# Reading a nanobody interface on a DUF6673 family protein, one substitution at a time

The target is a DUF6673 family protein from Eubacteriales, and the sequence used may be a single domain of it. The binder is a nanobody of 116 residues. All the structures are computed models, and whether each change helped or hurt binding was likewise predicted by calculation and never measured.

Target sequence: MAIIKINEVEFEYNALDAAAVEKTETAMDKVIAEASEIKADKSLKLSQAIRAICGTVFECFNALFGEGTDKKVFGESCDMGKALDAFGQLTNQIKTANAGIEVESIVQKYMPNRQQRRAGKK

Starting nanobody: EVKLVESGGGLVQPGGSLRLSCAASGSDTYLLGMGWYRQTPGKQRDLVADIGRRGSTIYGDSVKGRFTISRDNTKNTVYLQMNSLKPEDTAVYYCYGRTREFDRYWGQGTQVTVSS

Predicted complex (target, then binder):
């Protein structure tokens, strides 16, 4: 269980839980896809683009950590720089937690090597 | 201002299916995101599914693989196909939408009850 800390707010993340990992990967990919769509939308004024991009990040935090999480992390601020920085912190900390998972080492710890158990004579 | 109206809730047996619909109307129906949350009494709303304007999706852990969200942008409508329903899916289901100004709107909710 890893602790994700964004600004002054802490969240738990279980990099060994397949559903948690997949949801986190999907939520982060969704931010990237939707931000790209907003960037490409020439019908948006700058203020609209800022609010929309912030919104993709806010919804990511709420989807991962529960309704209202965006208010805990961002308050009433709708600042694209702060939102994207928080998203970057999230992605970096998730990547770090995931990189710390060594499947072979974890499996070996709980399921001893068959060769070790069968290394008796004959 | 946006008004979201849900339909399709009701009573269904375990293993059954329901399809929820939610239509958006009002002064700004260009919604960047739409989705569904559900709530049982005394608990916070839980994410069921969210879909972006071009089809990017995310699902709650307990419904992934059983529920499918889709949207029709020409009708400003989001759908939730709910298959293999279980008693724990019993809840009030709320439609959710967000505008280009990131104004958030919620429907009034529709009851889904899964019971034998």
């Amino acid at each position: 269980m890893a602790i994700i800390k964004i600004n002054e707010v802490e969240f738990e993340y279980n990099a060994l839980d397949a559903a948690a990992v997949e949801k986190t990967e999907t939520a982060m990919d969704k931010v990237i896809a939707e931000a790209s769509e907003i960037k490409a939308d020439k019908s948006l004024k700058l203020s609209q683009a800022i609010r929309a991009i912030c919104g993709t990040v806010f919804e990511c935090f709420n989807a991962l950590f529960g309704e209202g999480t965006d208010k805990k992390v961002f308050g009433e601020s709708c600042d694209m720089g702060k939102a994207l920085d928080a998203f970057g912190q999230l992605t970096n900390q998730i990547k770090t937690a995931n990189a710390g998972i060594e499947v072979e080492s974890i499996v070996q710890k709980y399921m001893p090597n068959r060769q070790q158990r069968r290394a008796g004579k004959k | 201002e946006v008004k979201l109206v849900e339909s399709g809730g009701g009573l269904v047996q375990p293993g059954g299916s329901l399809r929820l619909s939610c239509a958006a109307s009002g002064s700004d129906t260009y919604l960047l995101g739409m989705g569904w949350y559900r709530q049982t009494p005394g608990k916070q709303r839980d994410l069921v599914a969210d879909i972006g304007r071009r089809g990017s999706t995310i699902y709650g852990d307990s419904v992934k693989g059983r529920f499918t969200i889709s949207r029709d942008n020409t009708k400003n409508t989001v759908y939730l196909q709910m298959n293999s329903l279980k008693p724990e899916d019993t809840a009030v289901y709320y439609c959710y939408g967000r505008t280009r100004e990131f104004d958030r709107y919620w429907g009034q909710g529709t009851q889904v009850t899964v019971s034998s």

Residues are numbered sequentially along each chain, so the nanobody numbers are not Kabat or IMGT numbers.

The site is mostly helical, with a few loop residues at its edges. It is rich in charge: the target's E34, E37, E59, E67 and D41 are acidic, while its K23, K30 and R51 are basic. Between them lie small or greasy residues such as A27, A52, G55 and A63.

In the starting model, the binder's D50 formed a salt bridge with the target's K30, K64 did the same with E22, and E101 paired with R51. In CDR3, R98 and R104 reached acidic residues, and F102 lay over R51, G55, F58 and E59. Each trial below is compared with the reference, meaning the best design so far.

## CDR2 over K30 and E37, CDR3 beside L44

Trial 1 was S56E, in CDR2. The grip of the S56E variant on the target was predicted to loosen, and by a lot. In the reference, S56 rested against the target's K30 and hydrogen-bonded to E34. With glutamate there, the modelling gave no placement worth trusting, so there are no new contacts to read. One plausible reason is that the added negative charge sat poorly near E34, although K30 might have welcomed it. The reference stayed as it was.

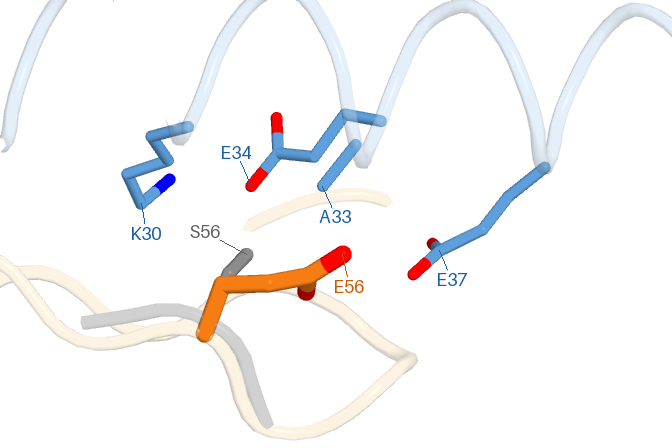
Close-up of S56E laid onto the earlier design's pose, with the old side chain in gray, the new one in orange, and the target's K30, A33, E34 and E37 in blue. Only one of the repeated predictions is pictured each time, with dashes for its possible hydrogen bonds; the text counts only contacts that most of the models share.

Trial 2 was R100W, in CDR3. Following R100W, predicted binding to the target was greatly reduced. R100 had lain against the target's L44. The tryptophan version again produced no reliable pose. Tryptophan can be a good partner for leucine, so greasiness alone should not have been the problem; its bulk, or the loss of the positive charge, may have been. The reference was unchanged.

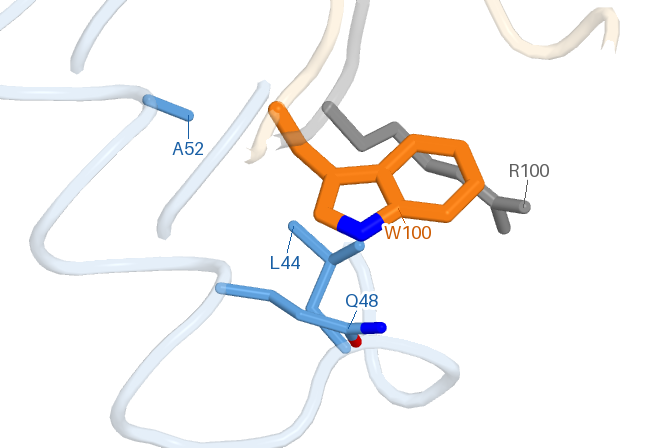
Close-up of R100W, with the target's L44, Q48 and A52.

Trial 3 was R54K, in CDR2. Here's my read on R54K: probably a gain in affinity, as far as the prediction goes. Both side chains are long and positively charged, and both lay against the target's E37 in the models. The contacts therefore don't explain the difference. K54 was carried forward into the new reference.

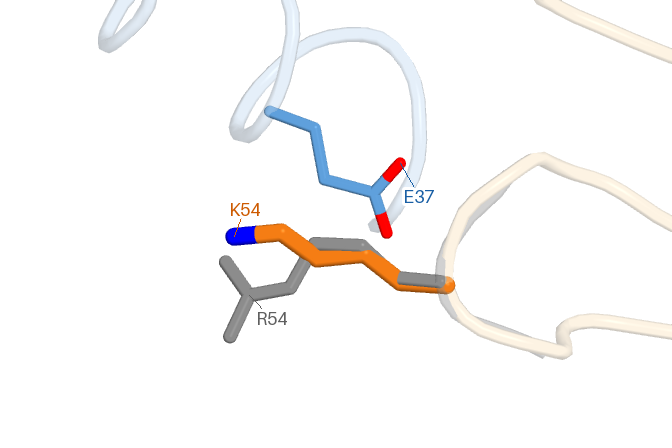
Close-up of R54K, with the target's E37.

## The CDR2 glycine and the residues around it

Trial 4 was G52S/Y59F/F102M. Our calculations indicated that G52S/Y59F/F102M disfavored complex formation with the target. G52 had only skirted K30 and E34, while S52 touched E34 and hydrogen-bonded to E37. Y59 had been just within reach of K23, and F59 made no lasting contact. M102 kept R51, G55 and F58 and added C54 and C78, but gave up E59.

Elsewhere, Y30 gained a hydrogen bond to D41, D50 came to rest against K30 and R100 against Q48. S56 lost its hydrogen bond to E34, and R104 lost its salt bridge with D70. Swapping an aromatic ring for a flexible thioether may have hurt, but with three substitutions together none can be blamed. None was kept.

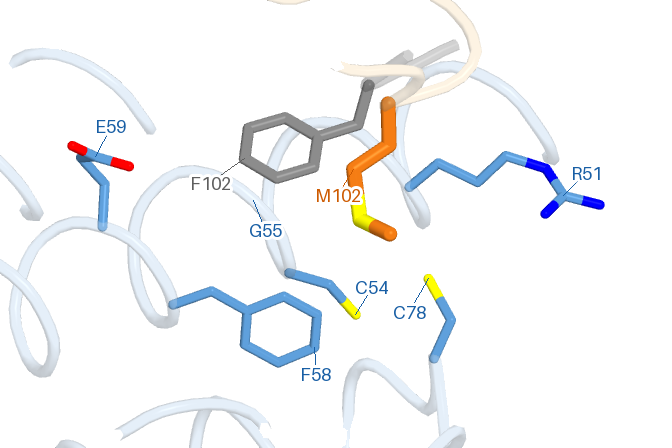
Close-up of F102M, with the target's R51, C54, G55, F58, E59 and C78.

Trial 5 was G52A, on its own. The G52A variant, modelled in complex with the target, was seemingly a weaker binder. The new methyl group touched E37, and the whole pose shifted. Y30 gained a hydrogen bond to D41 and D50 lay against K30, while D50 also moved away from the like-charged E59. Against that, L47 came off A63, S56 came off K30, and D61 ended up near the like-charged E22. Losing the greasy L47–A63 contact may account for part of the drop. G52 stayed in the reference.

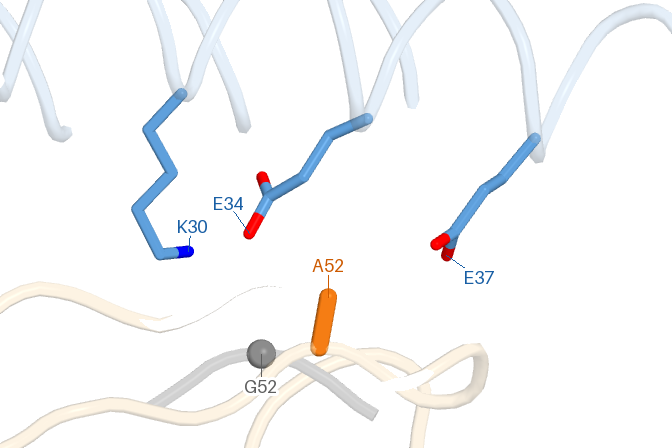
Close-up of G52A, with the target's K30, E34 and E37.

Trial 6 was S56N, back at the serine of trial 1. The grip of the S56N variant on the target was predicted to loosen sharply. S56 still touched K30 and hydrogen-bonded to E34 in the reference; with asparagine, no dependable pose emerged. Asparagine is uncharged and can hydrogen-bond, so negative charge cannot be the whole story at this position. Its larger size is a possible reason, but there are no contacts to test that against. The serine stayed.

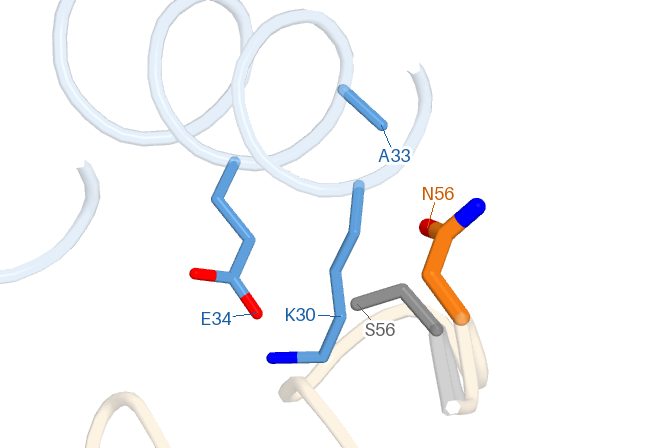
Close-up of S56N, with the target's K30, A33 and E34.

Trial 7 was Y30P/G52R/R104H. Following Y30P/G52R/R104H, predicted binding to the target was greatly reduced. Y30 had been only close to D41, and P30 had no lasting contact. R52 did what its charge would suggest, touching E34 and E37 and forming a salt bridge with E37. H104 lost the salt bridges R104 had made with E59 and D70, and was left merely near G55.

The pose shifted too. D46 paired with K23, R53 paired with D41, and D50 lay against K30, but the contacts of L47 with A63, K54 with E37 and S56 with K30 disappeared. Histidine is mostly uncharged at neutral pH, so the weakened CDR3 charge pairing may have contributed, though the trial cannot separate the three substitutions. The reference did not change.

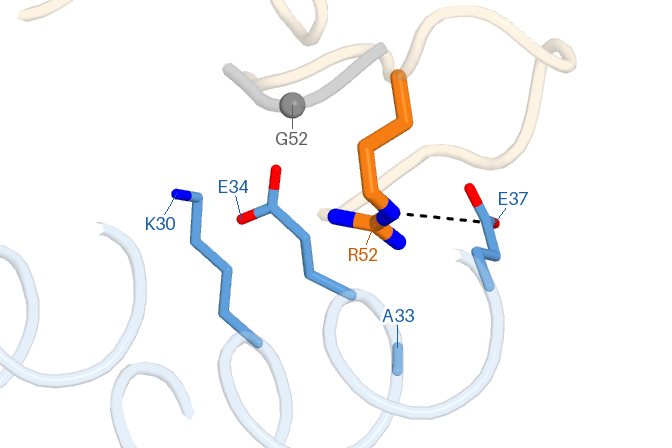
Close-up of G52R, with the target's K30, A33, E34 and E37.

## CDR1 near D41 and the middle of CDR3

Trial 8 was L32R, in CDR1. Here's my read on L32R: probably a gain in affinity, by prediction. L32 had lain against the target's A52. R32 instead contacted I38 and formed a salt bridge with D41.

Around it, R100 left L44 and also paired with D41, F102 reached A52, and D50 lay against K30. The costs were the hydrogen bonds from S56 to E34 and from E101 to Q48. The likely reason for the gain is the new positive charge beside an acidic residue. R32 joined K54 in the new reference.

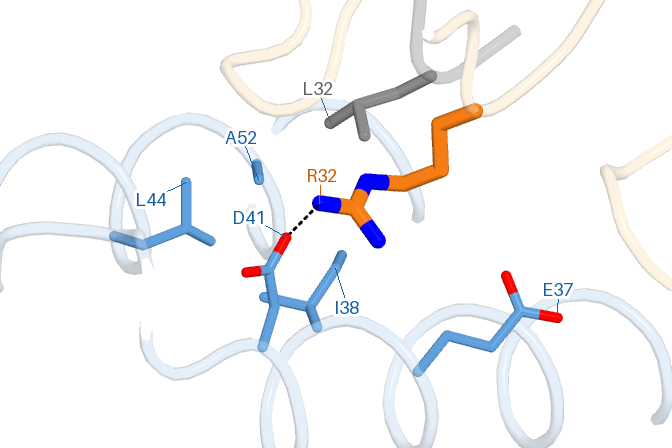
Close-up of L32R, with the target's E37, I38, D41, L44 and A52.

Trial 9 was R98L/F102Y/R104K, all in CDR3. Our calculations indicated that R98L/F102Y/R104K favored complex formation with the target. R98 had paired with E34 and E59 but sat near the like-charged K30; L98 kept only its contact with E59. Y102 held on to A52, G55, T56 and E59, and added I38 and E34, with a hydrogen bond to E34. K104 kept the salt bridge with E59 and gained one with E67.

In the framework, the side chain of Y37 hydrogen-bonded to the backbone of A63 and touched E67, and that of Q44 hydrogen-bonded to the backbone of F65. D50 lost its contact with K30's side, but was also no longer crowded by E34 and E59. The extra polar contacts may have helped, yet the three substitutions were never separated. All three were carried forward.

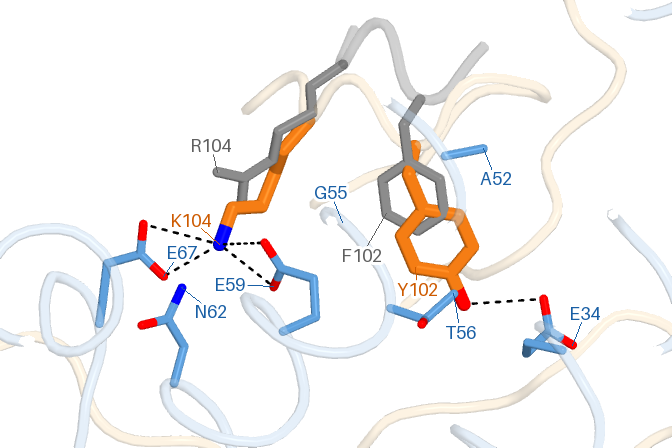
Close-up of F102Y and R104K, with the target's E34, A52, G55, T56, E59, N62 and E67.

Trial 10 was S56I. The S56I variant, modelled in complex with the target, was seemingly a weaker binder. By now S56 had no lasting contact with the target, and I56 gained one, against K30. More contact did not mean better predicted binding here, perhaps because a greasy side chain gains little beside a charged lysine. The serine stayed.

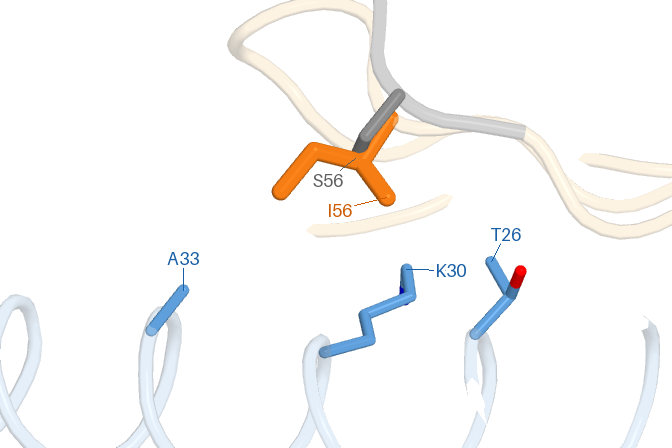
Close-up of S56I, with the target's T26, K30 and A33.

Trial 11 was R32Q. The grip of the R32Q variant on the target was predicted to loosen. R32 had touched I38 and paired with D41; Q32 merely came near E34 and E37. K54 regained E37, and E101 regained a hydrogen bond to Q48 and a salt bridge with R51, but Y102 lost its contact with E59. Glutamine is polar but uncharged, so the result fits the idea that the positive charge near D41 mattered. R32 was retained.

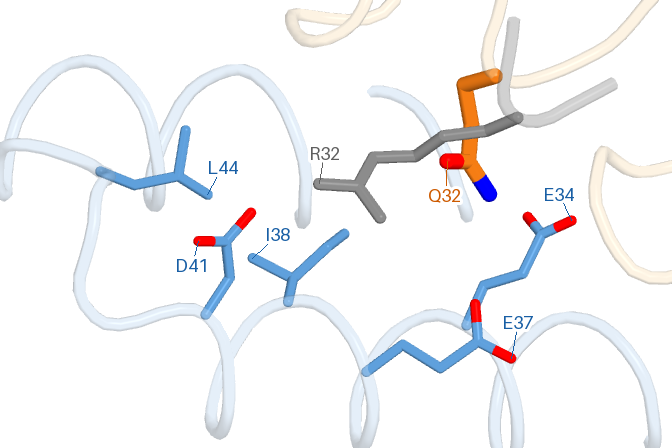
Close-up of R32Q, with the target's E34, E37, I38, D41 and L44.

## CDR2 and CDR3 along K30, E34 and E59

Trial 12 was G52E. Following G52E, predicted binding to the target was essentially unaltered. G52 had only been near K30, whereas E52 lay against both K30 and E34. Attraction to the lysine and repulsion from the glutamate may roughly have cancelled. With nothing gained, the reference kept its glycine.

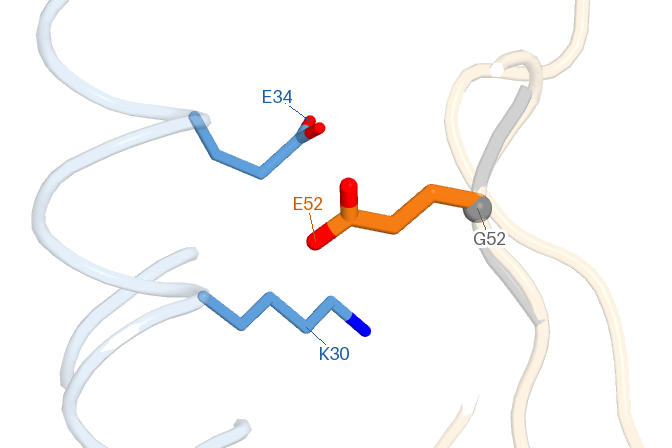
Close-up of G52E, with the target's K30 and E34.

Trial 13 was K104H. Here's my read on K104H: probably a large loss in affinity, according to the prediction. K104 had formed salt bridges with E59 and E67. With histidine, the model failed to find a convincing pose. A mostly neutral side chain is a poor replacement for lysine beside two glutamates, which is a likely reason. K104 stayed in place.

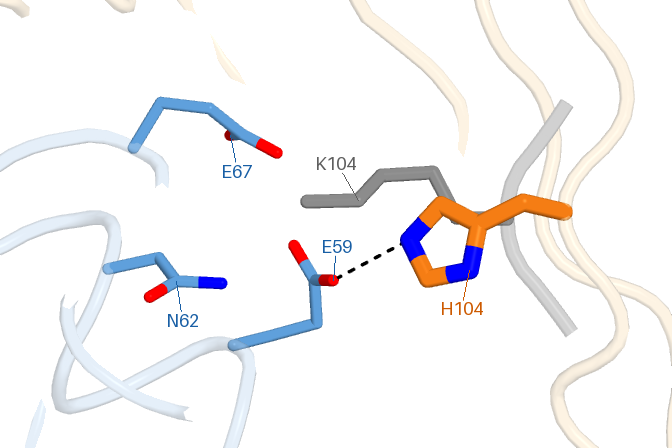
Close-up of K104H, with the target's E59, N62 and E67.

Trial 14 was Y59K, in CDR2. Our calculations indicated that Y59K disfavored complex formation with the target. Both the tyrosine and the lysine came only loosely near K23. K54 gained a contact with E37, and I58 lost one with T26. Placing a positive charge near the target's own lysine may have been unfavorable. Y59 was kept.

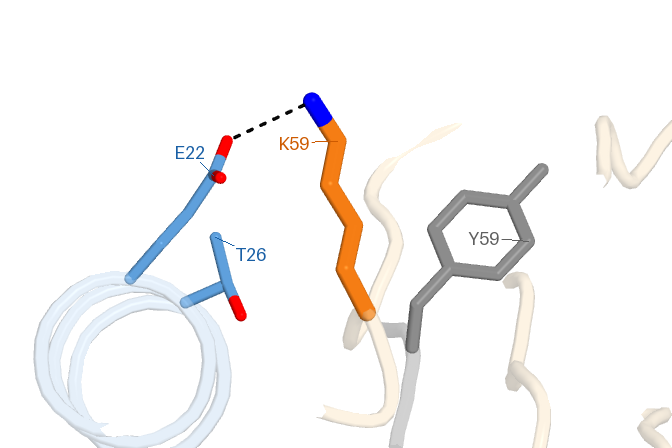
Close-up of Y59K, with the target's E22 and T26.

Trial 15 was Y102D, in CDR3. The Y102D variant, modelled in complex with the target, was seemingly a much weaker binder. Y102 had touched E34, I38, A52, G55, T56 and E59 and hydrogen-bonded to E34. D102 was left just near R51, G55 and F58.

K54 regained E37, and S56 regained K30 and its hydrogen bond to E34. But R32 lost both I38 and D41, and Y37 lost its hydrogen bond to the backbone of A63. The likely reason is that a small, charged side chain could not replace the broad aromatic one. The tyrosine stayed.

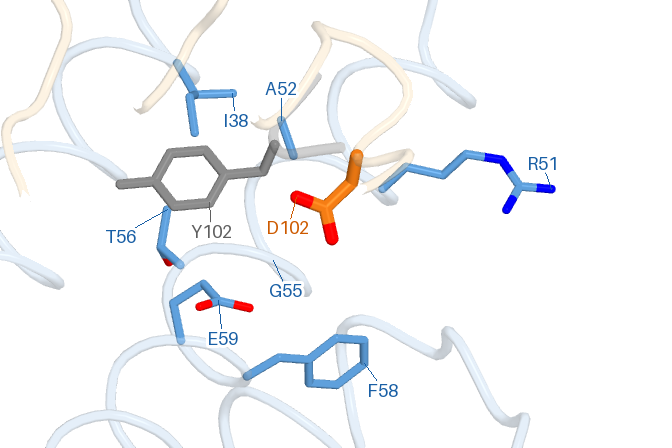
Close-up of Y102D, with the target's I38, R51, A52, G55, T56, F58 and E59.

Trial 16 was R100L/Y102T/K104M. The grip of the R100L/Y102T/K104M variant on the target was predicted to loosen greatly. L100 touched L44 and Q48 but lost the salt bridge R100 had made with D41. T102 kept G55 and picked up F58, a much smaller footprint than tyrosine's. M104 still touched E59 but could pair with neither E59 nor E67.

The binder also settled in a different pose. Removing two positive charges from an acidic site probably hurt, though the share of each substitution is unknown. None was adopted.

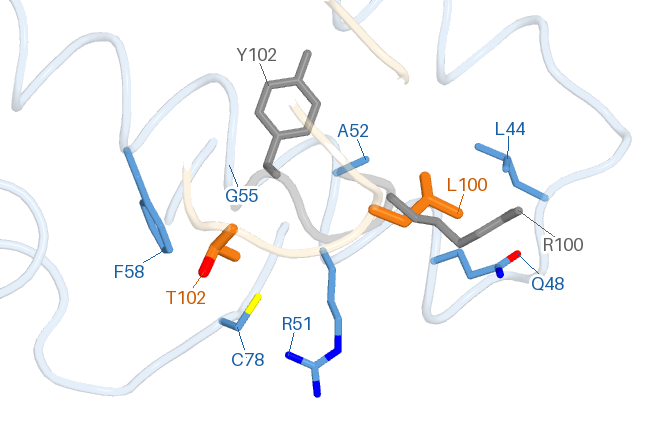
Close-up of Y102T and R100L, the old binder laid onto the new pose, with the target's L44, Q48, R51, A52, G55, F58 and C78.

Trial 17 was R32L/D50E/T57K. Following R32L/D50E/T57K, predicted binding to the target was greatly reduced. L32 lay against L44 and lost the D41 salt bridge. E50 kept the pairing with K30 but came near the like-charged E34. T57 had only been near T26, and K57 made no lasting contact.

The pose shifted: Y30 hydrogen-bonded to D41 and S43, and the backbone of R53 to E37. Y37 lost both the A63 backbone and E67, and Q44 lost the backbone of F65. Losing the positive charge at position 32 may have contributed, as in trial 11, but the other two substitutions cloud the picture. The reference stood.

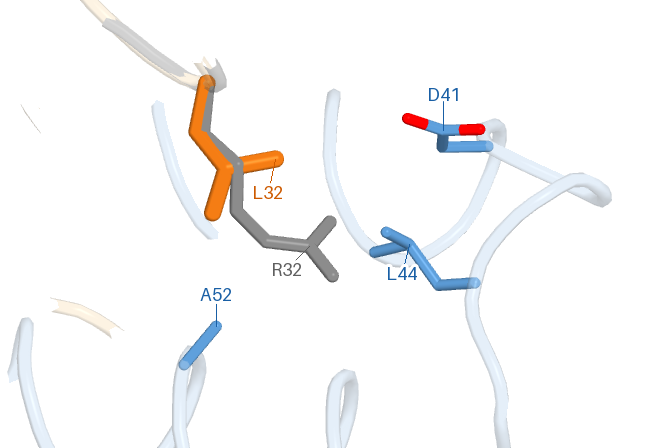
Close-up of R32L, the old binder laid onto the new pose, with the target's D41, L44 and A52.

The best design overall was therefore the one from trial 9, carrying L32R, R54K, R98L, F102Y and R104K. It was predicted to bind far better than the starting nanobody.

Final nanobody: EVKLVESGGGLVQPGGSLRLSCAASGSDTYLRGMGWYRQTPGKQRDLVADIGRKGSTIYGDSVKGRFTISRDNTKNTVYLQMNSLKPEDTAVYYCYGLTREYDKYWGQGTQVTVSS

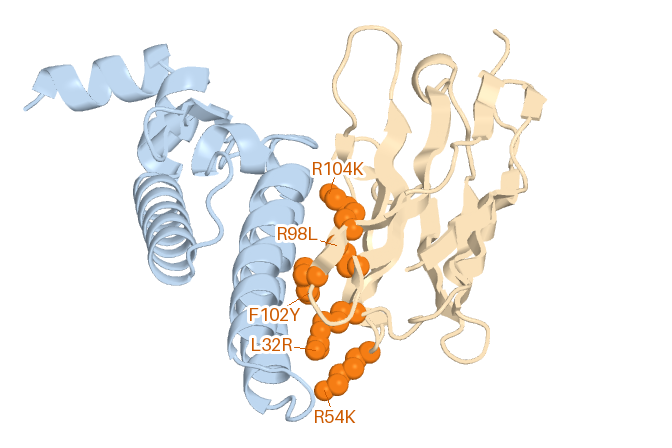
The whole final complex, with the target in pale blue, the binder in pale orange, and the side chains that differ from the start as orange spheres.

## What this target wants from a binder

The predictions favor positive charge where the binder faces the target's acidic residues. Position 32 did best as arginine, near D41: glutamine alone was worse, and leucine was worse both at the start and in a losing combination. Position 104 wants arginine or lysine near E59. Histidine alone was predicted to be very costly, and neither histidine nor methionine appeared in a winning combination. Position 54 favored lysine over arginine, for no visible reason. At position 100 arginine is the safest choice, since tryptophan did badly, and leucine lost in company.

Position 102 wants a large aromatic side chain over A52, G55 and E59. Aspartate there was predicted to be very damaging, and methionine and threonine appeared only in losing combinations. Tyrosine came in with a winning set, so its edge over phenylalanine is unproven, as is the benefit of L98.

In CDR2, the predictions favor keeping S56, because glutamate, asparagine and isoleucine all lost. G52 is also a sound default: alanine was worse, serine and arginine lost in combinations, and glutamate merely broke even in the later design. Y59 is better left alone than changed to lysine. D50 pairs with K30 in the final model, and its one replacement, glutamate, was tried only in a losing set.

The framework matters as well. Y37, Q44, R45, L47 and K64 all contact the target in the final model, but none was varied, so their importance is inferred from contacts alone.

The main things to avoid are neutralizing the positive charges at 32 and 104, shrinking the aromatic at 102, and judging a substitution by its own new contacts alone. Several variants gained a local contact and were still predicted to bind worse.